Side-chain replacements in a nanobody against an ACB domain-containing protein

The starting design was a 126-residue nanobody modeled against an ACB domain-containing protein from flowering plants (Mesangiospermae). Nothing here was measured: all structures and binding effects were computed.

Target, possibly one domain of the protein: MASIDLPPPSNSKKSTDANENETPSLPWEEFEEFAEKAKTLPDTISNEDKLLLYGLYKQATVGPVTTGRPGIFNLKDRYKWDAWKAVEGKSKEEAMADYITKVKQLLEEASASTS

Starting nanobody: EVQLVESGGGLVQAGGSLRLFCAASGFSVSKYIMAWLRQAPGKRREWVADIPTRGKTNYADSVKDRFTISRDNAKNTVSLQMNSLKPEDTAIYFCARIEIDSTDDLSGDDDDNDYWGQGTQVTVSS

Predicted starting complex, target first:
């Protein structure tokens, strides 16, 4: 039999110590890091940007919206729901990446406008 | 300190027009979703119109095509033009600054976190 070369081990050291085929290799740690940093964003960011972050956060953590649009007495929930609905086409991984990118952008813009 | 002061209310005949004003201090109206709500005697407070920081204004079905919300950033005011008024429009009208927390989940609308003015009375006689 020709030499049985197993494929070389993957260079993903994070997953080789755990259940390699069960654990998703999502960037949850980076996502959670930037979700925490987002709490430091200044009051000067717009409600529009706050809603985008909300929608991406929900898409990343829950997936597509499954509830109906909130009623007229739930103004804030309607804005939040619409923001979540607007990103429902993104995968969870894409939503995480976009969230991180947007938080970085807003932090950079906030730093630039204070200097 | 955040303060909202409504004005422009009064008595008007059905079919008439009235313009409400909301003078804001302690913040810039350009950075927040601003809204008008109203409360008739014995009824719960209802949303009337809102104006986001960017994009399309929104209206309750009962006032659509009759009311127009607008913002004047230079004067730091929000206004509500009310045309074709009906007796059913009789209420105290409140200006509100809407608070959005990007980390808060959907939990039902909680307007206790918003800032409200004292209100201005609109009375529409038949």
């Amino acid at each position: 039999m020709a030499s049985i070369d197993l494929p070389p081990p993957s260079n993903s050291k994070k997953s080789t110590d755990a259940n390699e085929n069960e654990t998703p290799s999502l960037p949850w740690e980076e996502f959670e890091e930037f979700a925490e940093k987002a709490k430091t964003l200044p009051d000067t960011i717009s409600n529009e940007d706050k809603l985008l972050l909300y929608g991406l956060y929900k898409q990343a953590t829950v997936g597509p919206v499954t509830t109906g649009r909130p009623g007229i007495f739930n103004l804030k929930d309607r804005y939040k729901w619409d923001a979540w609905k607007a990103v429902e086409g993104k995968s969870k991984e894409e939503a995480m990446a976009d969230y991180i990118t947007k938080v970085k952008q807003l932090l950079e813009e906030a730093s630039a406008s204070t200097s | 300190e955040v303060q909202l002061v409504e004005s422009g209310g009064g008595l008007v005949q059905a079919g008439g027009s009235l313009r409400l004003f909301c003078a804001a201090s302690g913040f810039s109206v350009s950075k927040y979703i601003m809204a008008w709500l109203r409360q008739a005697p014995g009824k719960r407070r209802e949303w009337v119109a809102d104006i986001p920081t960017r994009g399309k204004t929104n209206y309750a079905d009962s006032v659509k095509d009759r009311f127009t919300i607008s913002r004047d950033n230079a004067k730091n005011t929000v206004s509500l033009q009310m045309n074709s008024l009906k007796p059913e429009d009789t209420a105290i009208y409140f200006c509100a600054r809407i608070e959005i927390d990007s980390t808060d989940d959907l939990s039902g609308d909680d307007d206790d976190n918003d800032y409200w003015g004292q209100g201005t009375q609109v009375t529409v006689s038949s």

Numbering is sequential along each chain, not by an antibody scheme. The nanobody laid its long CDR3 across target helix residues including Lys50, Tyr54, Lys76 and Lys80. CDR1 and CDR2 met target Asn47, Glu48 and Tyr79, while the framework touched the target loop at Ile72 and Phe73. Every replacement below was made in the nanobody, and each mutant was compared with the parent sequence, the best design up to that point.

1. D50N, S102W and D109G replaced residues touching target Leu75 and Tyr79, Lys50, and Asn74 through Lys76, respectively. The predicted effect was inconsequential. Binder Asn50 kept the hydrogen bond to target Tyr79, and Trp102 added packing against target Ala38, Ile45 and Leu53, but Gly109 retained only a backbone bond to target Asn74. Gains and losses may have canceled.

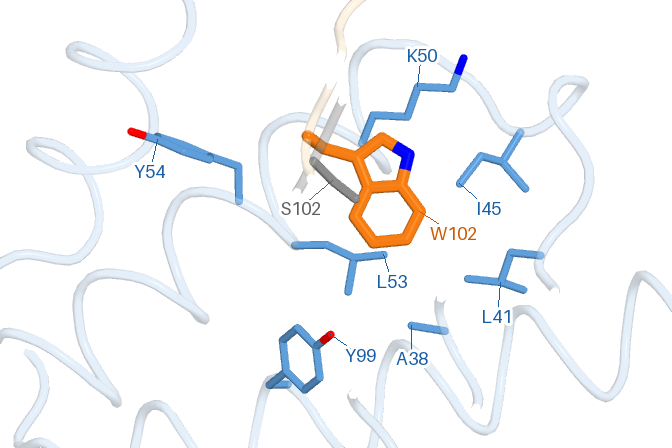
S102W, with the old side chain gray, the new one orange, and target residues including Ala38, Lys50 and Leu53 blue. Each close-up shows one of several predicted models, with close polar atoms joined by dashes; a bond that most other predictions lack is treated as absent in the text.

2. I98Q, D104I and D105G altered residues that respectively packed against target Leu75 and Lys76, bonded through the backbone to Lys80, and formed a salt bridge with Lys58. As modeled, the mutant appeared to impair binding. No reliable pose emerged, so contacts could not explain why.

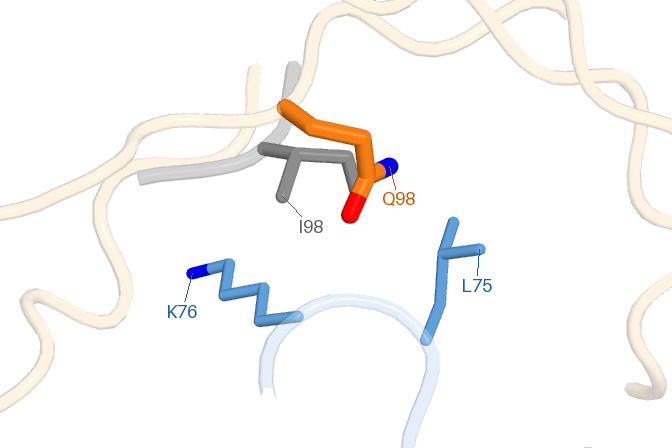
I98Q beside target Leu75 and Lys76.

3. N58V removed a CDR2 side chain hydrogen-bonded to target Tyr79. Once it was made, the predicted interaction was essentially preserved. The valine only grazed target Arg78, suggesting that the lost bond had contributed little.

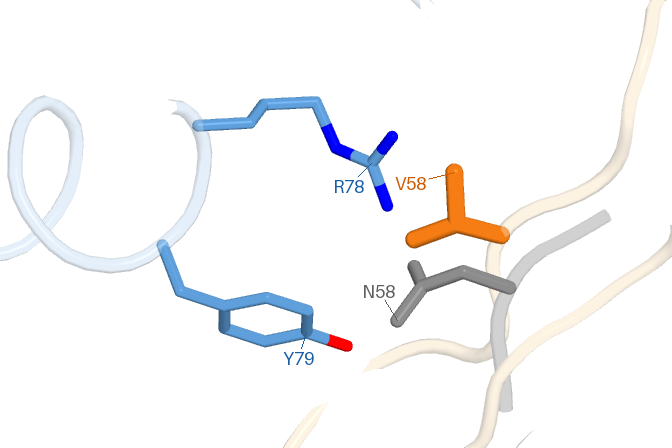
N58V with target Arg78 and Tyr79.

4. S102P replaced the CDR3 serine resting against target Lys50. Relative to the parent sequence, predicted binding improved, and the replacement was carried forward. Proline kept that contact and added target Tyr54, while binder Lys31 and Tyr32 gained packing against target Ser46 and Asn47. The proline ring probably supplied nonpolar surface while restraining the loop.

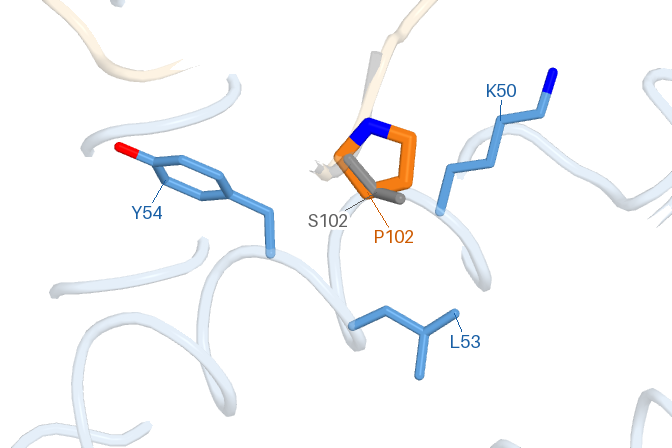
S102P near target Lys50, Leu53 and Tyr54.

5. P102I exchanged that proline, seated against target Lys50 and Tyr54, for a branched side chain. The computed verdict was detrimental. Isoleucine held only target Lys50, and binder Asp104 lost its backbone bond to target Lys80. Proline's shape therefore seemed to matter beyond its hydrophobicity.

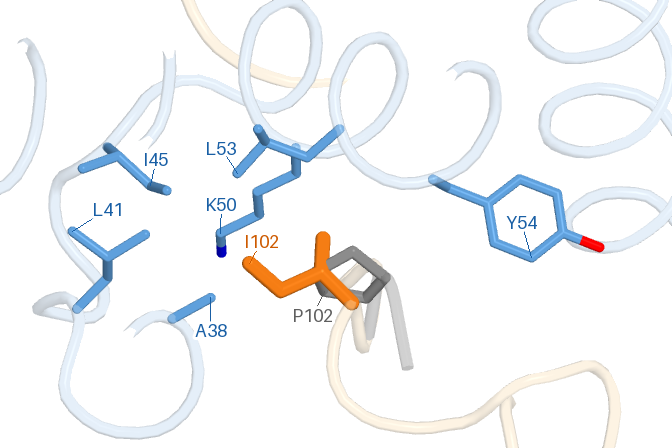
P102I among target residues including Lys50 and Tyr54.

6. I33L, D104Y and D114S changed residues that respectively packed against target Asn47 and Tyr79, bonded to Lys80, and paired with the charge of Lys76. In the model, binding appeared severely impaired. The pose was too uncertain to interpret, and no single replacement could be blamed.

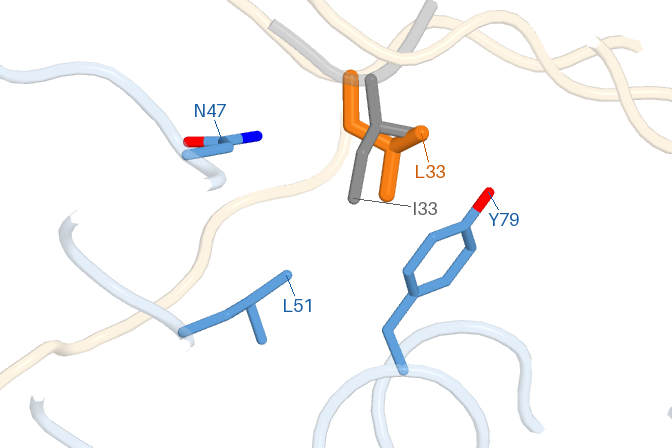
I33L with target Asn47, Leu51 and Tyr79.

7. L106M replaced a CDR3 leucine nestled among target Tyr54, Asp77, Lys80 and Trp84. With this change, the predicted interaction stayed about as strong. Methionine traded target Tyr54 for Trp81 and kept the other contacts, suggesting room for another nonpolar chain of similar size.

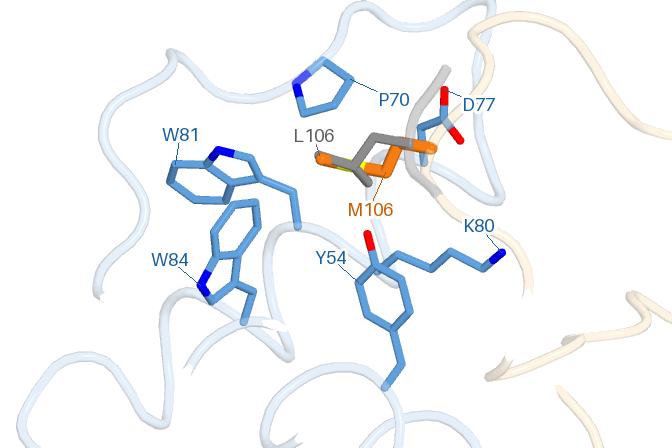
L106M among target residues including Tyr54, Trp81 and Trp84.

8. K31L, T103F and S107T came together. Binder Lys31 had contacted target Ser46 and Asn47, Thr103 had lacked a steady partner, and Ser107 had brushed target Asp77. Predicted binding improved, and all three joined the parent sequence. The leucine kept the old contacts, the phenylalanine packed against target Ala38 and Lys39, and the new threonine hydrogen-bonded to target Asp77. Added packing and polar bonding plausibly helped, although their shares could not be separated.

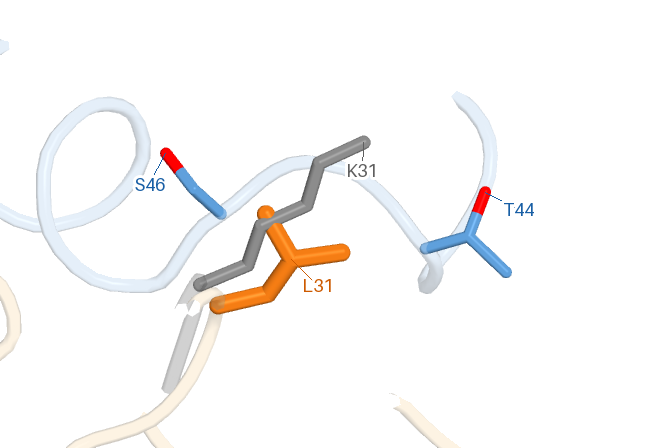
K31L beside target Thr44 and Ser46.

9. R54H replaced a CDR2 arginine that packed against target Glu48 and formed a salt bridge with it. The change was computed to be inconsequential. Histidine hydrogen-bonded to the same glutamate, apparently an adequate substitute.

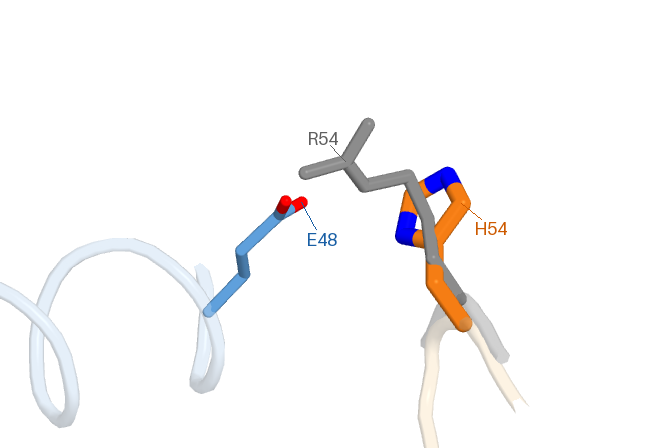
R54H with target Glu48.

10. E99D shortened a CDR3 residue whose backbone bonded to target Lys76. Modeled binding appeared unaffected. The bond persisted, presumably because a main-chain contact depended little on side-chain length.

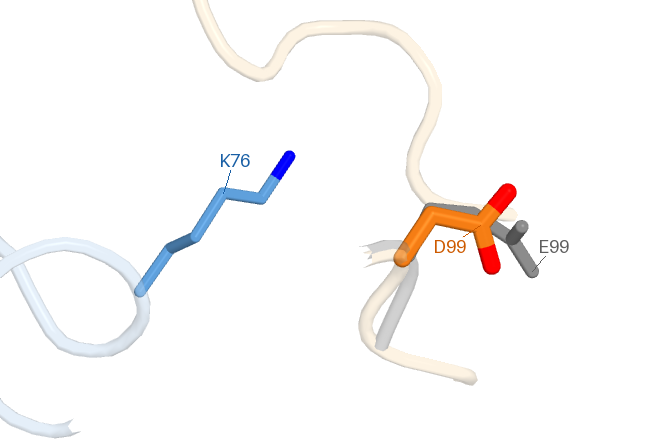
E99D near target Lys76.

11. D104W put a bulky ring on the residue whose backbone bonded to target Lys80. Once it was made, the predicted interaction was badly undermined. Tryptophan found no stable contact, and neighboring binder Asp105 lost its links to target Tyr54 and Lys58. Although the original contact ran through the backbone, the aspartate may have supported a loop shape that tryptophan could not.

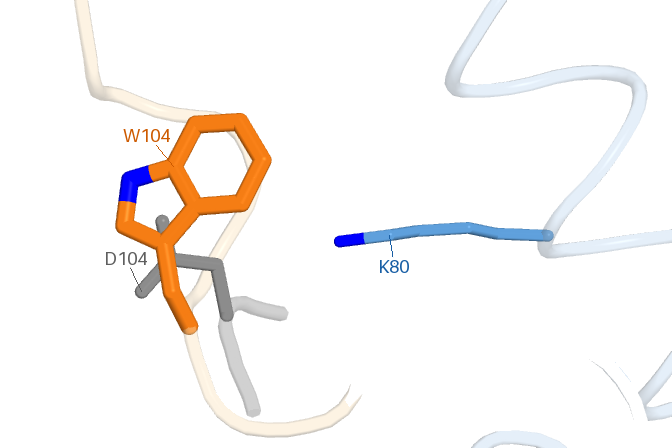
D104W beside target Lys80.

12. I98F, P102V and L106K replaced residues packed respectively against target Leu75 and Lys76, Lys50 and Tyr54, and the pocket around Tyr54 and Trp84. Relative to the parent sequence, predicted binding deteriorated sharply. Phenylalanine and valine kept their packing partners, but lysine made no lasting contact, and backbone bonds to target Asp77 and Lys80 disappeared. A charge in the leucine's pocket was a plausible cause, though it was not tested alone.

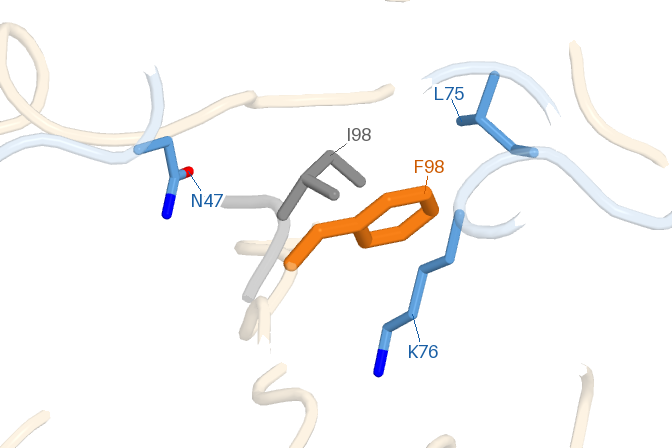
I98F with target Asn47, Leu75 and Lys76.

13. N113M removed a CDR3 side chain hydrogen-bonded to target Lys76. The predicted verdict was beneficial, and this mutant became the parent sequence. Methionine only skimmed target Leu75 and Lys76. A backbone bond to target Asn47 shifted from binder Ile98 to Ile33, and binder Glu99 lost its bond to target Lys76. These contacts did not readily explain the gain.

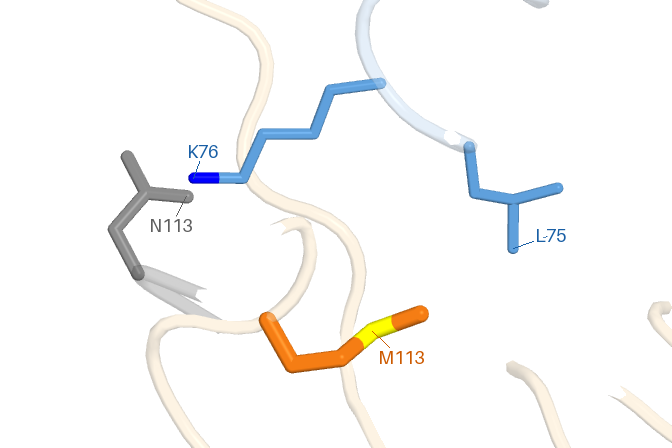
N113M near target Leu75 and Lys76, with the old binder laid onto the new pose.

14. D105W, D112W and D114W replaced CDR3 aspartates. The first had bonded to target Tyr54 and Lys58, the second had grazed target Lys76, and the third had formed a salt bridge with it. Modeled binding appeared greatly impaired. The tryptophans packed against target Tyr57, Lys76 and Leu75, respectively, but the salt bridges and the backbone bonds to target Lys80 were gone. Aromatic bulk seemed a poor exchange for charge pairing on this lysine-rich surface.

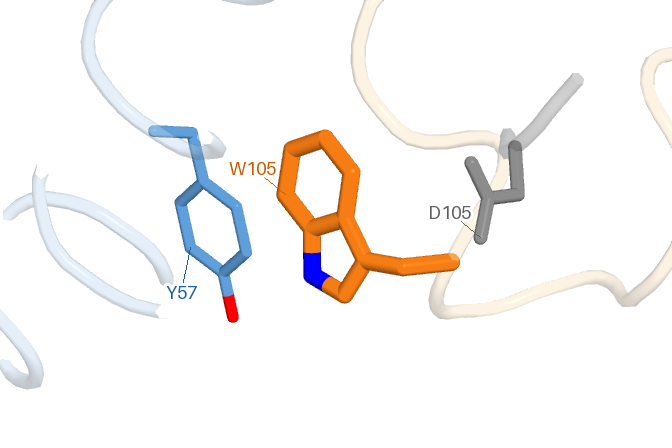
D105W near target Tyr57, with the old binder superimposed on the new pose.

15. D105M changed only the aspartate that hydrogen-bonded to target Tyr54 and paired with target Lys58. With methionine there, the predicted interaction was severely weakened. The new side chain merely brushed target Lys39, and binder Asp101 and Asp104 lost their backbone bonds to target Lys80. The carboxylate had probably anchored the surrounding loop.

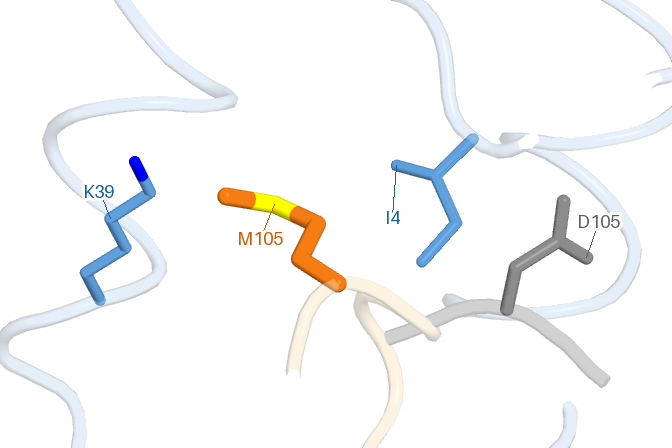
D105M with target Ile4 and Lys39, the old binder overlaid on the new pose.

16. Y32S removed a CDR1 ring lying against target Asn47. Compared with the parent sequence, predicted binding deteriorated. Serine scarcely reached that residue, and binder Ile33 lost its backbone bond to it. Despite new contacts elsewhere, the ring's packing was apparently missed.

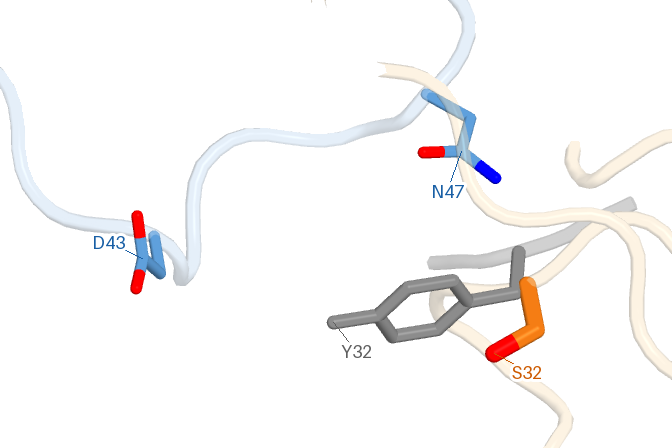
Y32S beside target Asp43 and Asn47.

17. T53N, F103V and L106Y altered residues that respectively grazed target Asn47 and Glu48, covered Ala38 and Lys39, and sat among Tyr54, Asp77 and Lys80. The computed effect was strongly detrimental. Asparagine bonded to the backbone of target Glu48, but valine made only glancing contacts and tyrosine had no steady partner. Lost CDR3 packing probably outweighed the new bond, though the replacements were not separated.

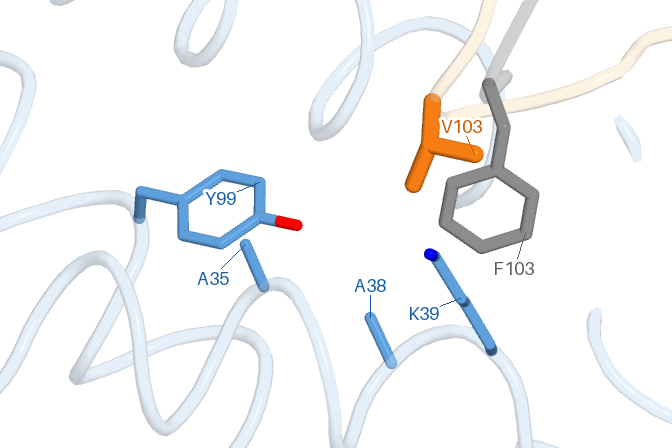
F103V with target Ala35, Ala38, Lys39 and Tyr99.

The best design was mutant 13, carrying K31L, S102P, T103F, S107T and N113M. It had a confidently modeled interface and was predicted to bind far better than the starting design.

Final nanobody: EVQLVESGGGLVQAGGSLRLFCAASGFSVSLYIMAWLRQAPGKRREWVADIPTRGKTNYADSVKDRFTISRDNAKNTVSLQMNSLKPEDTAIYFCARIEIDPFDDLTGDDDDMDYWGQGTQVTVSS

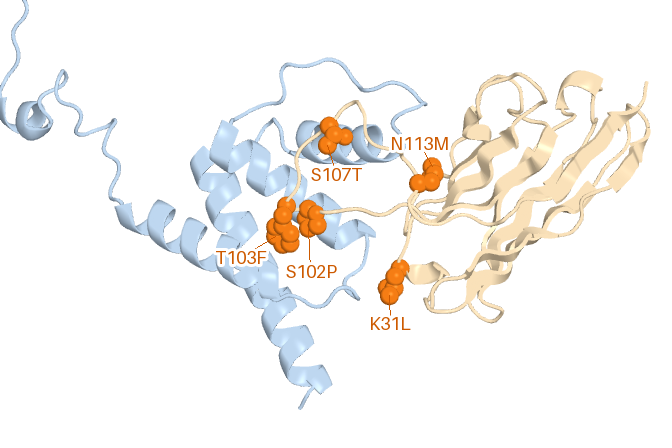
The final complex, with the target pale blue, the binder pale orange, and side chains that differ from the start as orange spheres.

The predictions favored a binder whose CDR3 combined polar anchors with closely fitted packing. Binder Asp105 offered a carboxylate to target Tyr54 and Lys58, Asp104 held its backbone against target Lys80, and Asp114 paired with target Lys76. Proline was preferred at binder position 102, leucine or methionine at 106, and methionine at 113, while CDR1 did better with tyrosine than serine at 32. Binder Leu31, Phe103 and Thr107 were favored as a group, and positions 54, 58 and 99 tolerated the replacements tried. The predictions argued against bulky residues at binder position 104 and against removing the acid at 105. Lysine and tyrosine at 106 also looked unfavorable, though both were seen only alongside other replacements.